The nanobody covered a patch of Cupin made mostly of loops, with a few hydrophobic strand residues alongside. The effects on binding were predictions drawn from computer-built interfaces, so neither structures nor outcomes were measured.

Target sequence: MGAAAGHDAHRPKSIAAGVAPKKMLPFIVRPPHDFAASTFREHDGEEFLFVHKGRIEIEFPNETVQLKAGDSVYFNALIPHRTRSLGTTQAEILVIVSHED

Starting nanobody: QVQLVETGGGLVQPGGSLRLSCAASGFTFSKYMMGWARQVPGKGLEWVSYIGRAGYTIYQDSVKGRFTISRDNAKSTVYLQMNSLKPEDTAVYYCATIRVGYYGSPPEVSWGQGTQVTVSS

Computed backbone of the complex, before any changes:
Amino acid sequence: MGAAAGHDAHRPKSIAAGVAPKKMLPFIVRPPHDFAASTFREHDGEEFLFVHKGRIEIEFPNETVQLKAGDSVYFNALIPHRTRSLGTTQAEILVIVSHED
Amino acid sequence: QVQLVETGGGLVQPGGSLRLSCAASGFTFSKYMMGWARQVPGKGLEWVSYIGRAGYTIYQDSVKGRFTISRDNAKSTVYLQMNSLKPEDTAVYYCATIRVGYYGSPPEVSWGQGTQVTVSS
């Protein structure tokens, strides 16, 4: 647990944080199992999400999508989205967000 | 500093309507997701509805079709129109701004003072 711990115990980890400037912002994310412990996100740019381990559910305003290891999704990140892990396995996902200067 | 001030709460009979307003200041309103949460007696705090800066809306299942969230960026105000109110909607309703950047930082939520909604005959 880090010194900057927030309300989410499954805080995402930035990959290659020492590289600047960046046009792509990569993260390793471990979503909680309960949407109540996850917050809807929206941000500029586009988002690519790849499931490395486990299964997840992504909630969008008008649909919910389930993904398993090996699956990916790509979307406009201004669309609100939140994720959770499904089943008993803590999911692990690679997320890349486009960065505009 | 962020300030959120709710108005429009009150006592209403089942089947009635209320419109909550939340006046915001101290930040660039149009750049933030806004939302409404409620503190229902005995159930803790729960999110009711969100509205993104691009206007996308999200509703808790129990209020879909009855509640409508909207925002007016020119007035820095978010609204919650509550129709067909039920006794289980009785709660303190809080306006919130949600600052959520990229995945590398925790979400930051700022809350208003709350406004009481009581649905009772």

Numbering ran sequentially along each chain, not by an antibody scheme. The binder's CDR2 lay against target F40, E42, P61 and P80, while CDR3 reached across R41 to F27, V95 and V97. Every swap was in the binder, and each trial was compared with the template, the best design so far.

Trial 1 combined Y32H and V100S. Y32 had grazed target E42, and V100 had rested on R41. The pair was predicted to be helpful and entered the template. H32 remained peripheral, whereas S100 stayed on R41 and hydrogen-bonded to the E42 backbone, a plausible benefit of placing a small hydroxyl beside a loop.

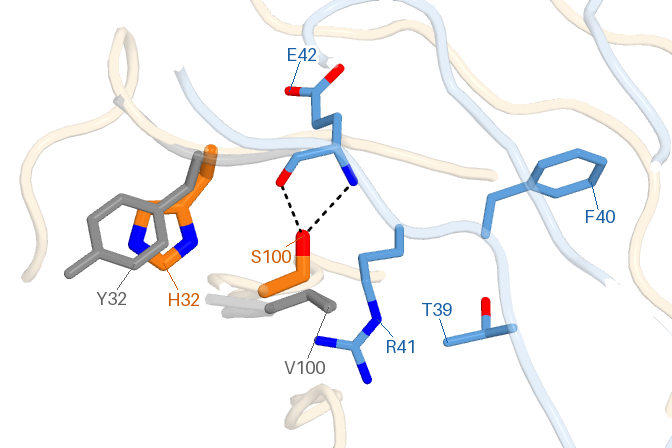
V100S and Y32H near target T39 to E42, with old side chains gray, new ones orange and target residues blue. Throughout, dashed lines are the polar contacts of just the one model drawn; the discussion ignores those that don't recur across predictions.

Trial 2 introduced G52A, Y103P and P107I. G52 had brushed target E42, and P107 had contacted T39 and R41. Y103 had lain among F27, V29, R41, V95 and V97, hydrogen-bonding to E47 and H81. The swaps were expected to enhance affinity and were carried forward. A52 reached P80, I107 kept proline's partners, and P103 retained only F27 and V95. Added packing or a stiffer CDR3 may have outweighed the lost hydrogen bonds.

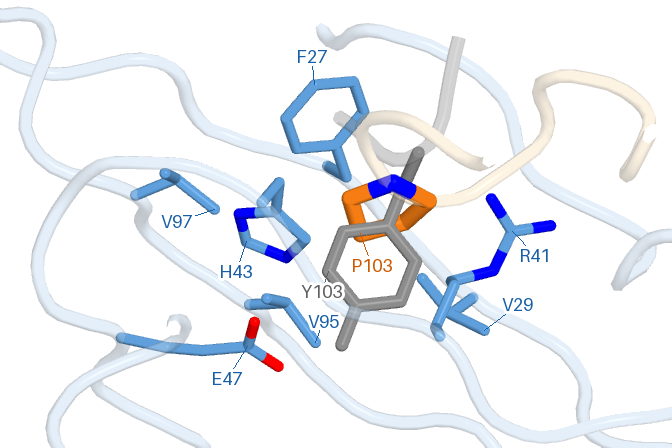
Y103P beside target F27, V29, E47 and V95.

Trial 3 paired R53L with G101L. R53 had formed salt bridges with target E42 and D44, and the G101 backbone had hydrogen-bonded to R41. Predicted affinity fell sharply. The salt bridges and the G101 bond disappeared, suggesting that leucine could replace neither the charge nor glycine's close approach.

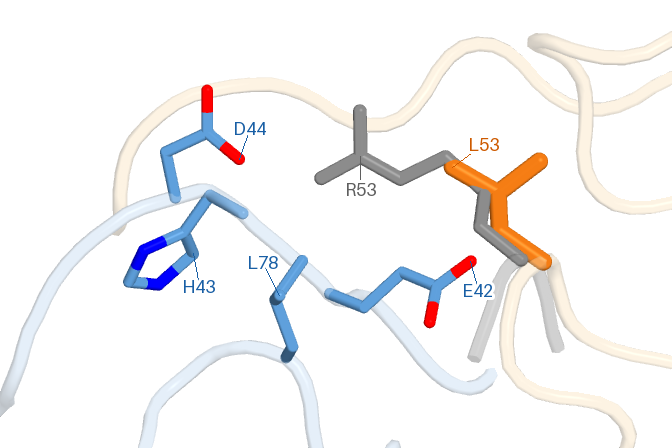
R53L near target E42 and D44.

Trial 4 comprised H32F, Y102F and V109N. H32 had skimmed target E42 and V109 had no stable partner, while Y102 had touched L25, F27, H43 and V97 and bonded to R41 through its backbone. The set was predicted to be harmful. F102 preserved those contacts, F32 and N109 made no lasting ones, and binder M33 left P80. These small shifts offered no clear explanation.

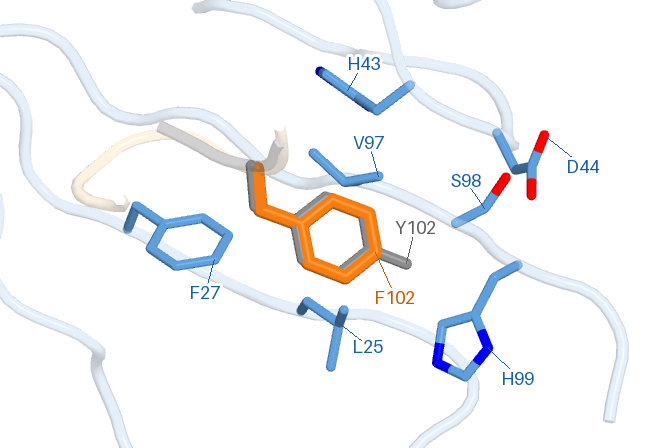
Y102F among target L25, F27, H43 and V97.

In trial 5, I98V and G104L replaced residues that had only brushed the target, at T39 and at H7, A9 and R41 respectively. The swaps were predicted to be harmless, with no real gain, and were not kept. L104 reached F27 while binder Y50 lost its hydrogen bond to T39, changes that perhaps cancelled.

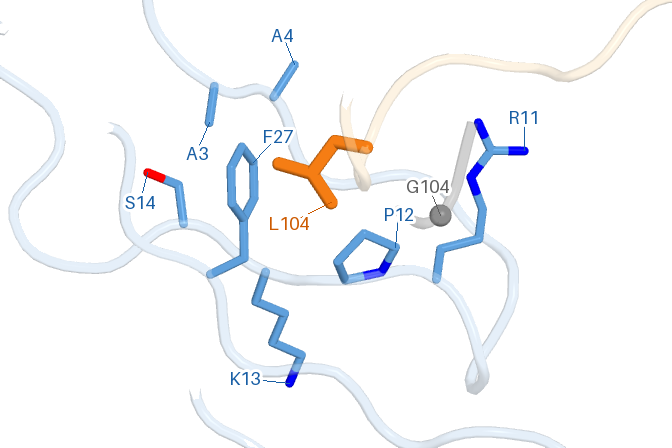
G104L near target P12 and F27.

Trial 6 brought together Y102P, G104A and S105R. Y102 had occupied the target's F27 patch, G104 had made only glancing contacts, and the S105 backbone had bonded to R41. Expected affinity was about unchanged, and the template stood. P102 gave up L25, A104 met F27, and both backbone bonds to R41 survived. The aromatic ring at 102 thus appeared dispensable.

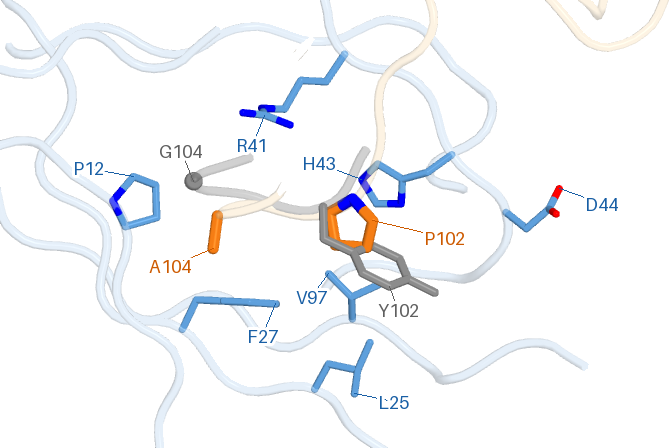
Y102P and G104A near target F27, R41 and V97.

Trial 7 tested R53S and S100D, altering the arginine paired with target E42 and D44 and the serine bonded to the E42 backbone. Together they were expected to reduce affinity. S53 hydrogen-bonded to E42 and D100 formed a salt bridge with R41, but the original salt bridges and the backbone bonds from S100 and G101 were lost. The new charge pair apparently could not compensate.

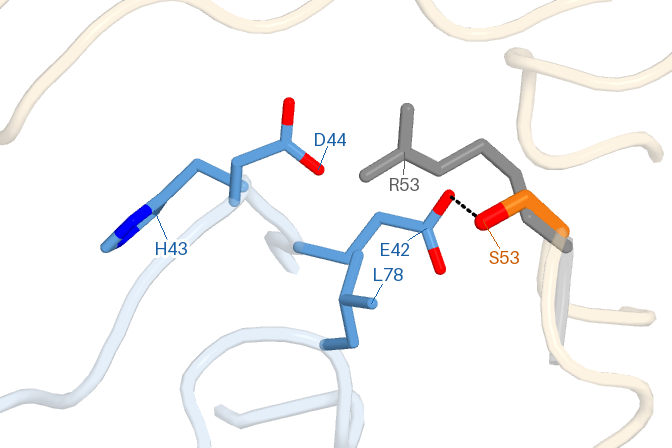
R53S beside target E42 and D44.

Trial 8 applied R53L, S100V and G104P, again at the partners of target E42 and D44 and at the lightly engaged glycine. This combination was predicted to be very harmful. No reliable binding pose emerged, so removal of polar contacts was only a possible cause.

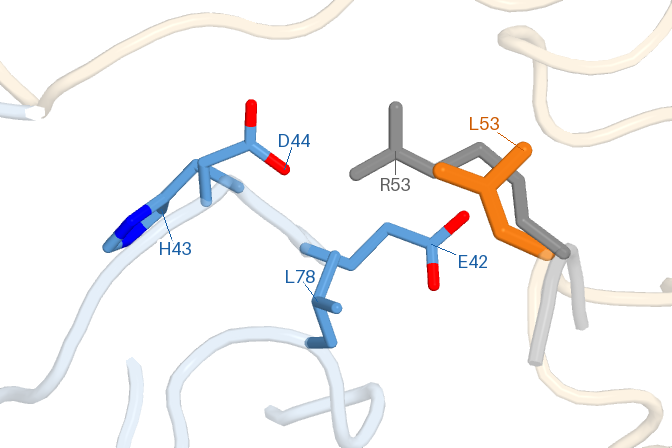
R53L with target E42, H43 and D44.

Trial 9 enlarged two isoleucines through I58W and I107F. I58 had nestled against target F40, P61 and P80, and I107 against T39 and R41. A large reduction in affinity was expected. F107 added A3 and F40, but W58 retained only F40, and binder R53 lost its salt bridge to E42. The bulkier rings may have displaced CDR2.

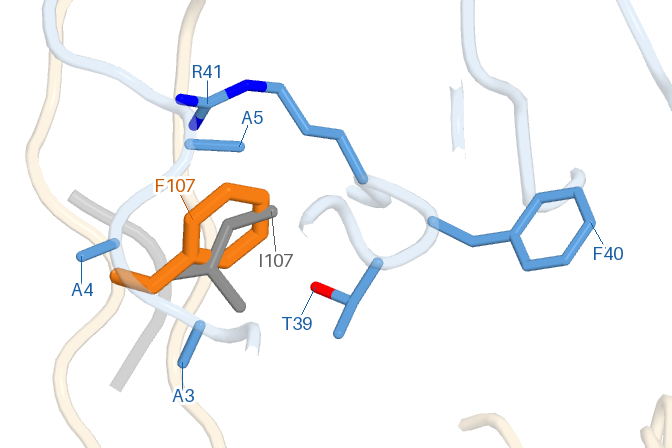
I107F near target A3, T39, F40 and R41.

Trial 10 consisted of A52V, Y56Q and G101L. A52 had touched target P80, Y56 had covered P61, I79 and P80, and G101 had bonded to R41. The swaps were predicted to be strongly harmful. The complex could not be modelled with confidence, leaving crowding and loss of the aromatic surface as conjectures.

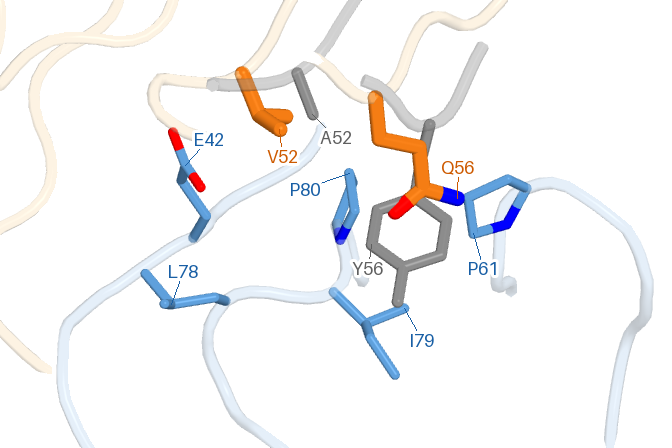
Y56Q and A52V near target P61, I79 and P80.

Trial 11 joined Y50N, S100D and I107M. Y50 had lain on target T39 and F40, hydrogen-bonding to T39, while S100 and I107 had flanked R41. Affinity was expected to drop steeply. D100 gained a salt bridge to R41 and M107 kept its partners, but N50 preserved only the hydrogen bond. Lost ring packing on F40 probably contributed.

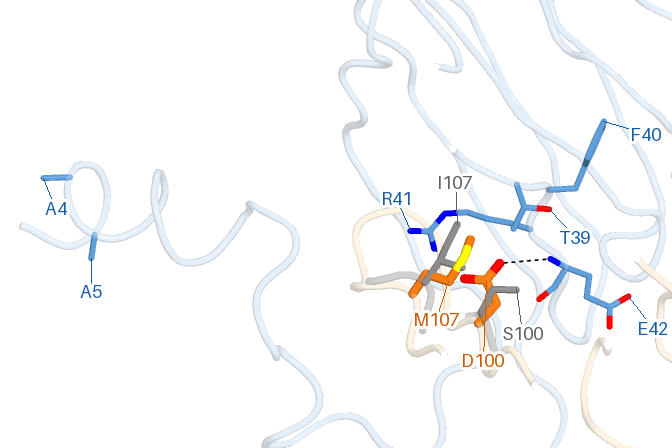
I107M and S100D around target T39, R41 and E42.

Trial 12 combined Y50W, Y102P and S105Q. Y50 had contacted target T39 and F40, Y102 had sat on the F27 patch, and the backbones at 102 and 105 had bonded to R41. The set was predicted to be helpful and became the template. W50 covered F40 and bonded to T39, both R41 bonds persisted, and framework W47 gained a hydrogen bond to the A37 backbone. Since Y102P had also appeared in a neutral trial, the broader ring at 50 was a plausible, though unisolated, contributor.

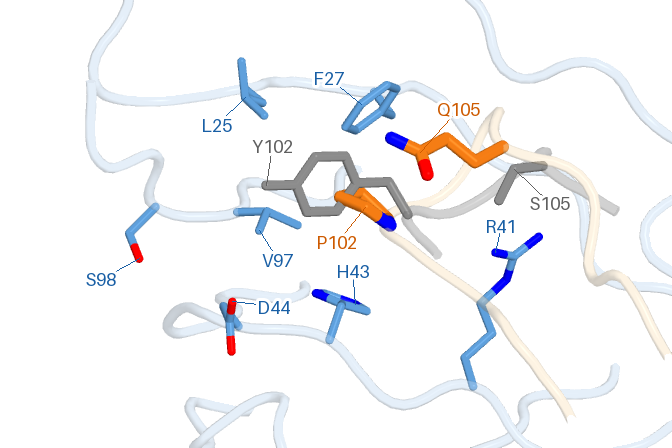
Y102P and S105Q near target F27, R41 and H43.

Trial 13 made two reversions, W50Y and P103Y, alongside I107E. W50 had engaged target T39 and F40, P103 had touched P12, F27, V29 and V95, and I107 had rested on T39 and R41. The change was expected to reduce affinity greatly. Y50 lacked the T39 hydrogen bond, Y103 did not recover its bonds to E47 and H81, and E107 traded its packing for a hydrogen bond to T39. Burial of nonpolar surface at 107 may have mattered more than that bond.

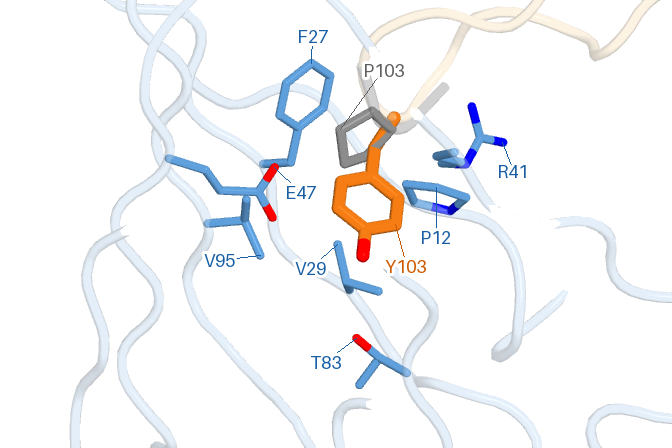
P103Y among target P12, F27, V29 and V95.

In trial 14, W50N, G101N and I107Y altered the ring on target F40, the glycine bonded to R41 and the isoleucine against T39 and R41. The predicted effect was severely harmful. Y107 gained contacts with G6 and H7 and N101 kept its backbone bond, but N50 and binder M33 lost F40, and P102 lost its R41 bond. Contacts with the target's probably flexible N-terminus seemed a poor substitute.

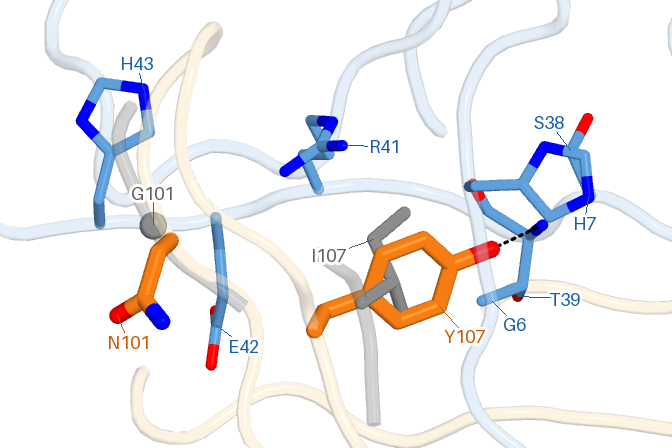
I107Y and G101N near target G6, H7, T39 and R41.

Trial 15 introduced Y56K, S100F and G101D. Y56 had covered target P61, I79 and P80, while S100 and G101 had bonded to E42 and R41. Expected affinity was far lower, and no dependable pose was obtained. Charge on a nonpolar patch or bulk beside R41 could have been responsible.

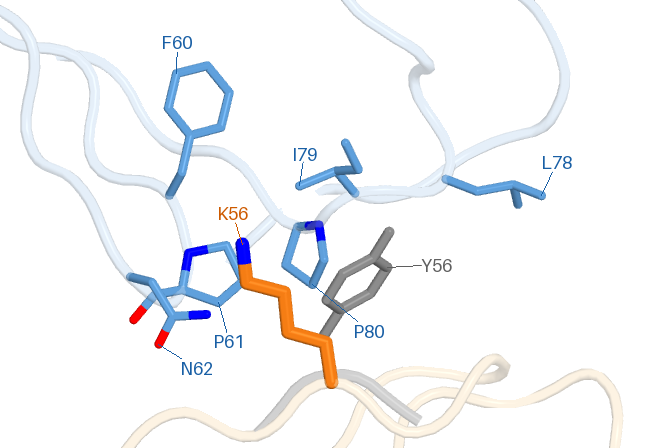
Y56K, laid onto the template's pose, near target P61, I79 and P80.

Trial 16 comprised I98L, P102G and P103I. I98 had grazed target T39 and F40, and the prolines had spanned the hydrophobic patch around F27. The swaps were predicted to be markedly harmful. L98 settled on T39, G102 kept only its backbone bond, and I103 shifted onto the former partners of P102. Binder W47 also left A37 and T39. Removing both prolines may have loosened CDR3.

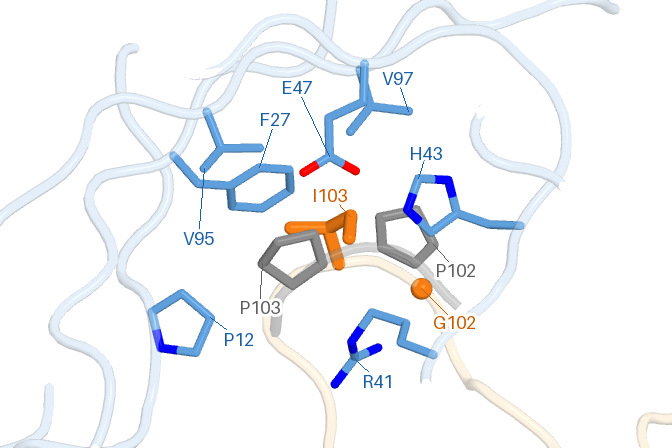
P103I and P102G near target F27, H43, V95 and V97.

The best design came from trial 12 and carried Y32H, Y50W, G52A, V100S, Y102P, Y103P, S105Q and P107I. It was predicted to bind far better than the starting nanobody, although its modelled interface was only moderately confident.

Final nanobody: QVQLVETGGGLVQPGGSLRLSCAASGFTFSKHMMGWARQVPGKGLEWVSWIARAGYTIYQDSVKGRFTISRDNAKSTVYLQMNSLKPEDTAVYYCATIRSGPPGQPIEVSWGQGTQVTVSS

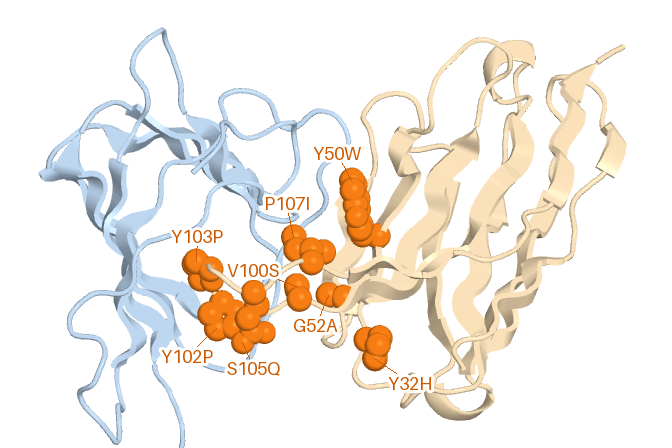
The final complex, with the target pale blue, the binder pale orange and side chains that differ from the start as orange spheres.

Because swaps always came in groups, preferences at single positions remained inferences. The predictions favored a binder that gripped the target's T39 to D44 loop. This called for a large aromatic at binder position 50 over F40, arginine at 53 against E42 and D44, and small serine and glycine at 100 and 101, with the CDR3 backbone bonded to R41. On either side, the target's nonpolar patches suited M33, A52, Y56 and I58 around P80, and compact prolines at 102 and 103 on F27 and the neighboring valines. Isoleucine suited position 107, against T39 and R41.

The predictions disfavored designs that removed the charge at 53, enlarged G101, placed aspartate at 100 or asparagine at 50, or replaced Y56, I58 or I107. Extra contacts with the target's N-terminus were no reliable route to higher predicted affinity.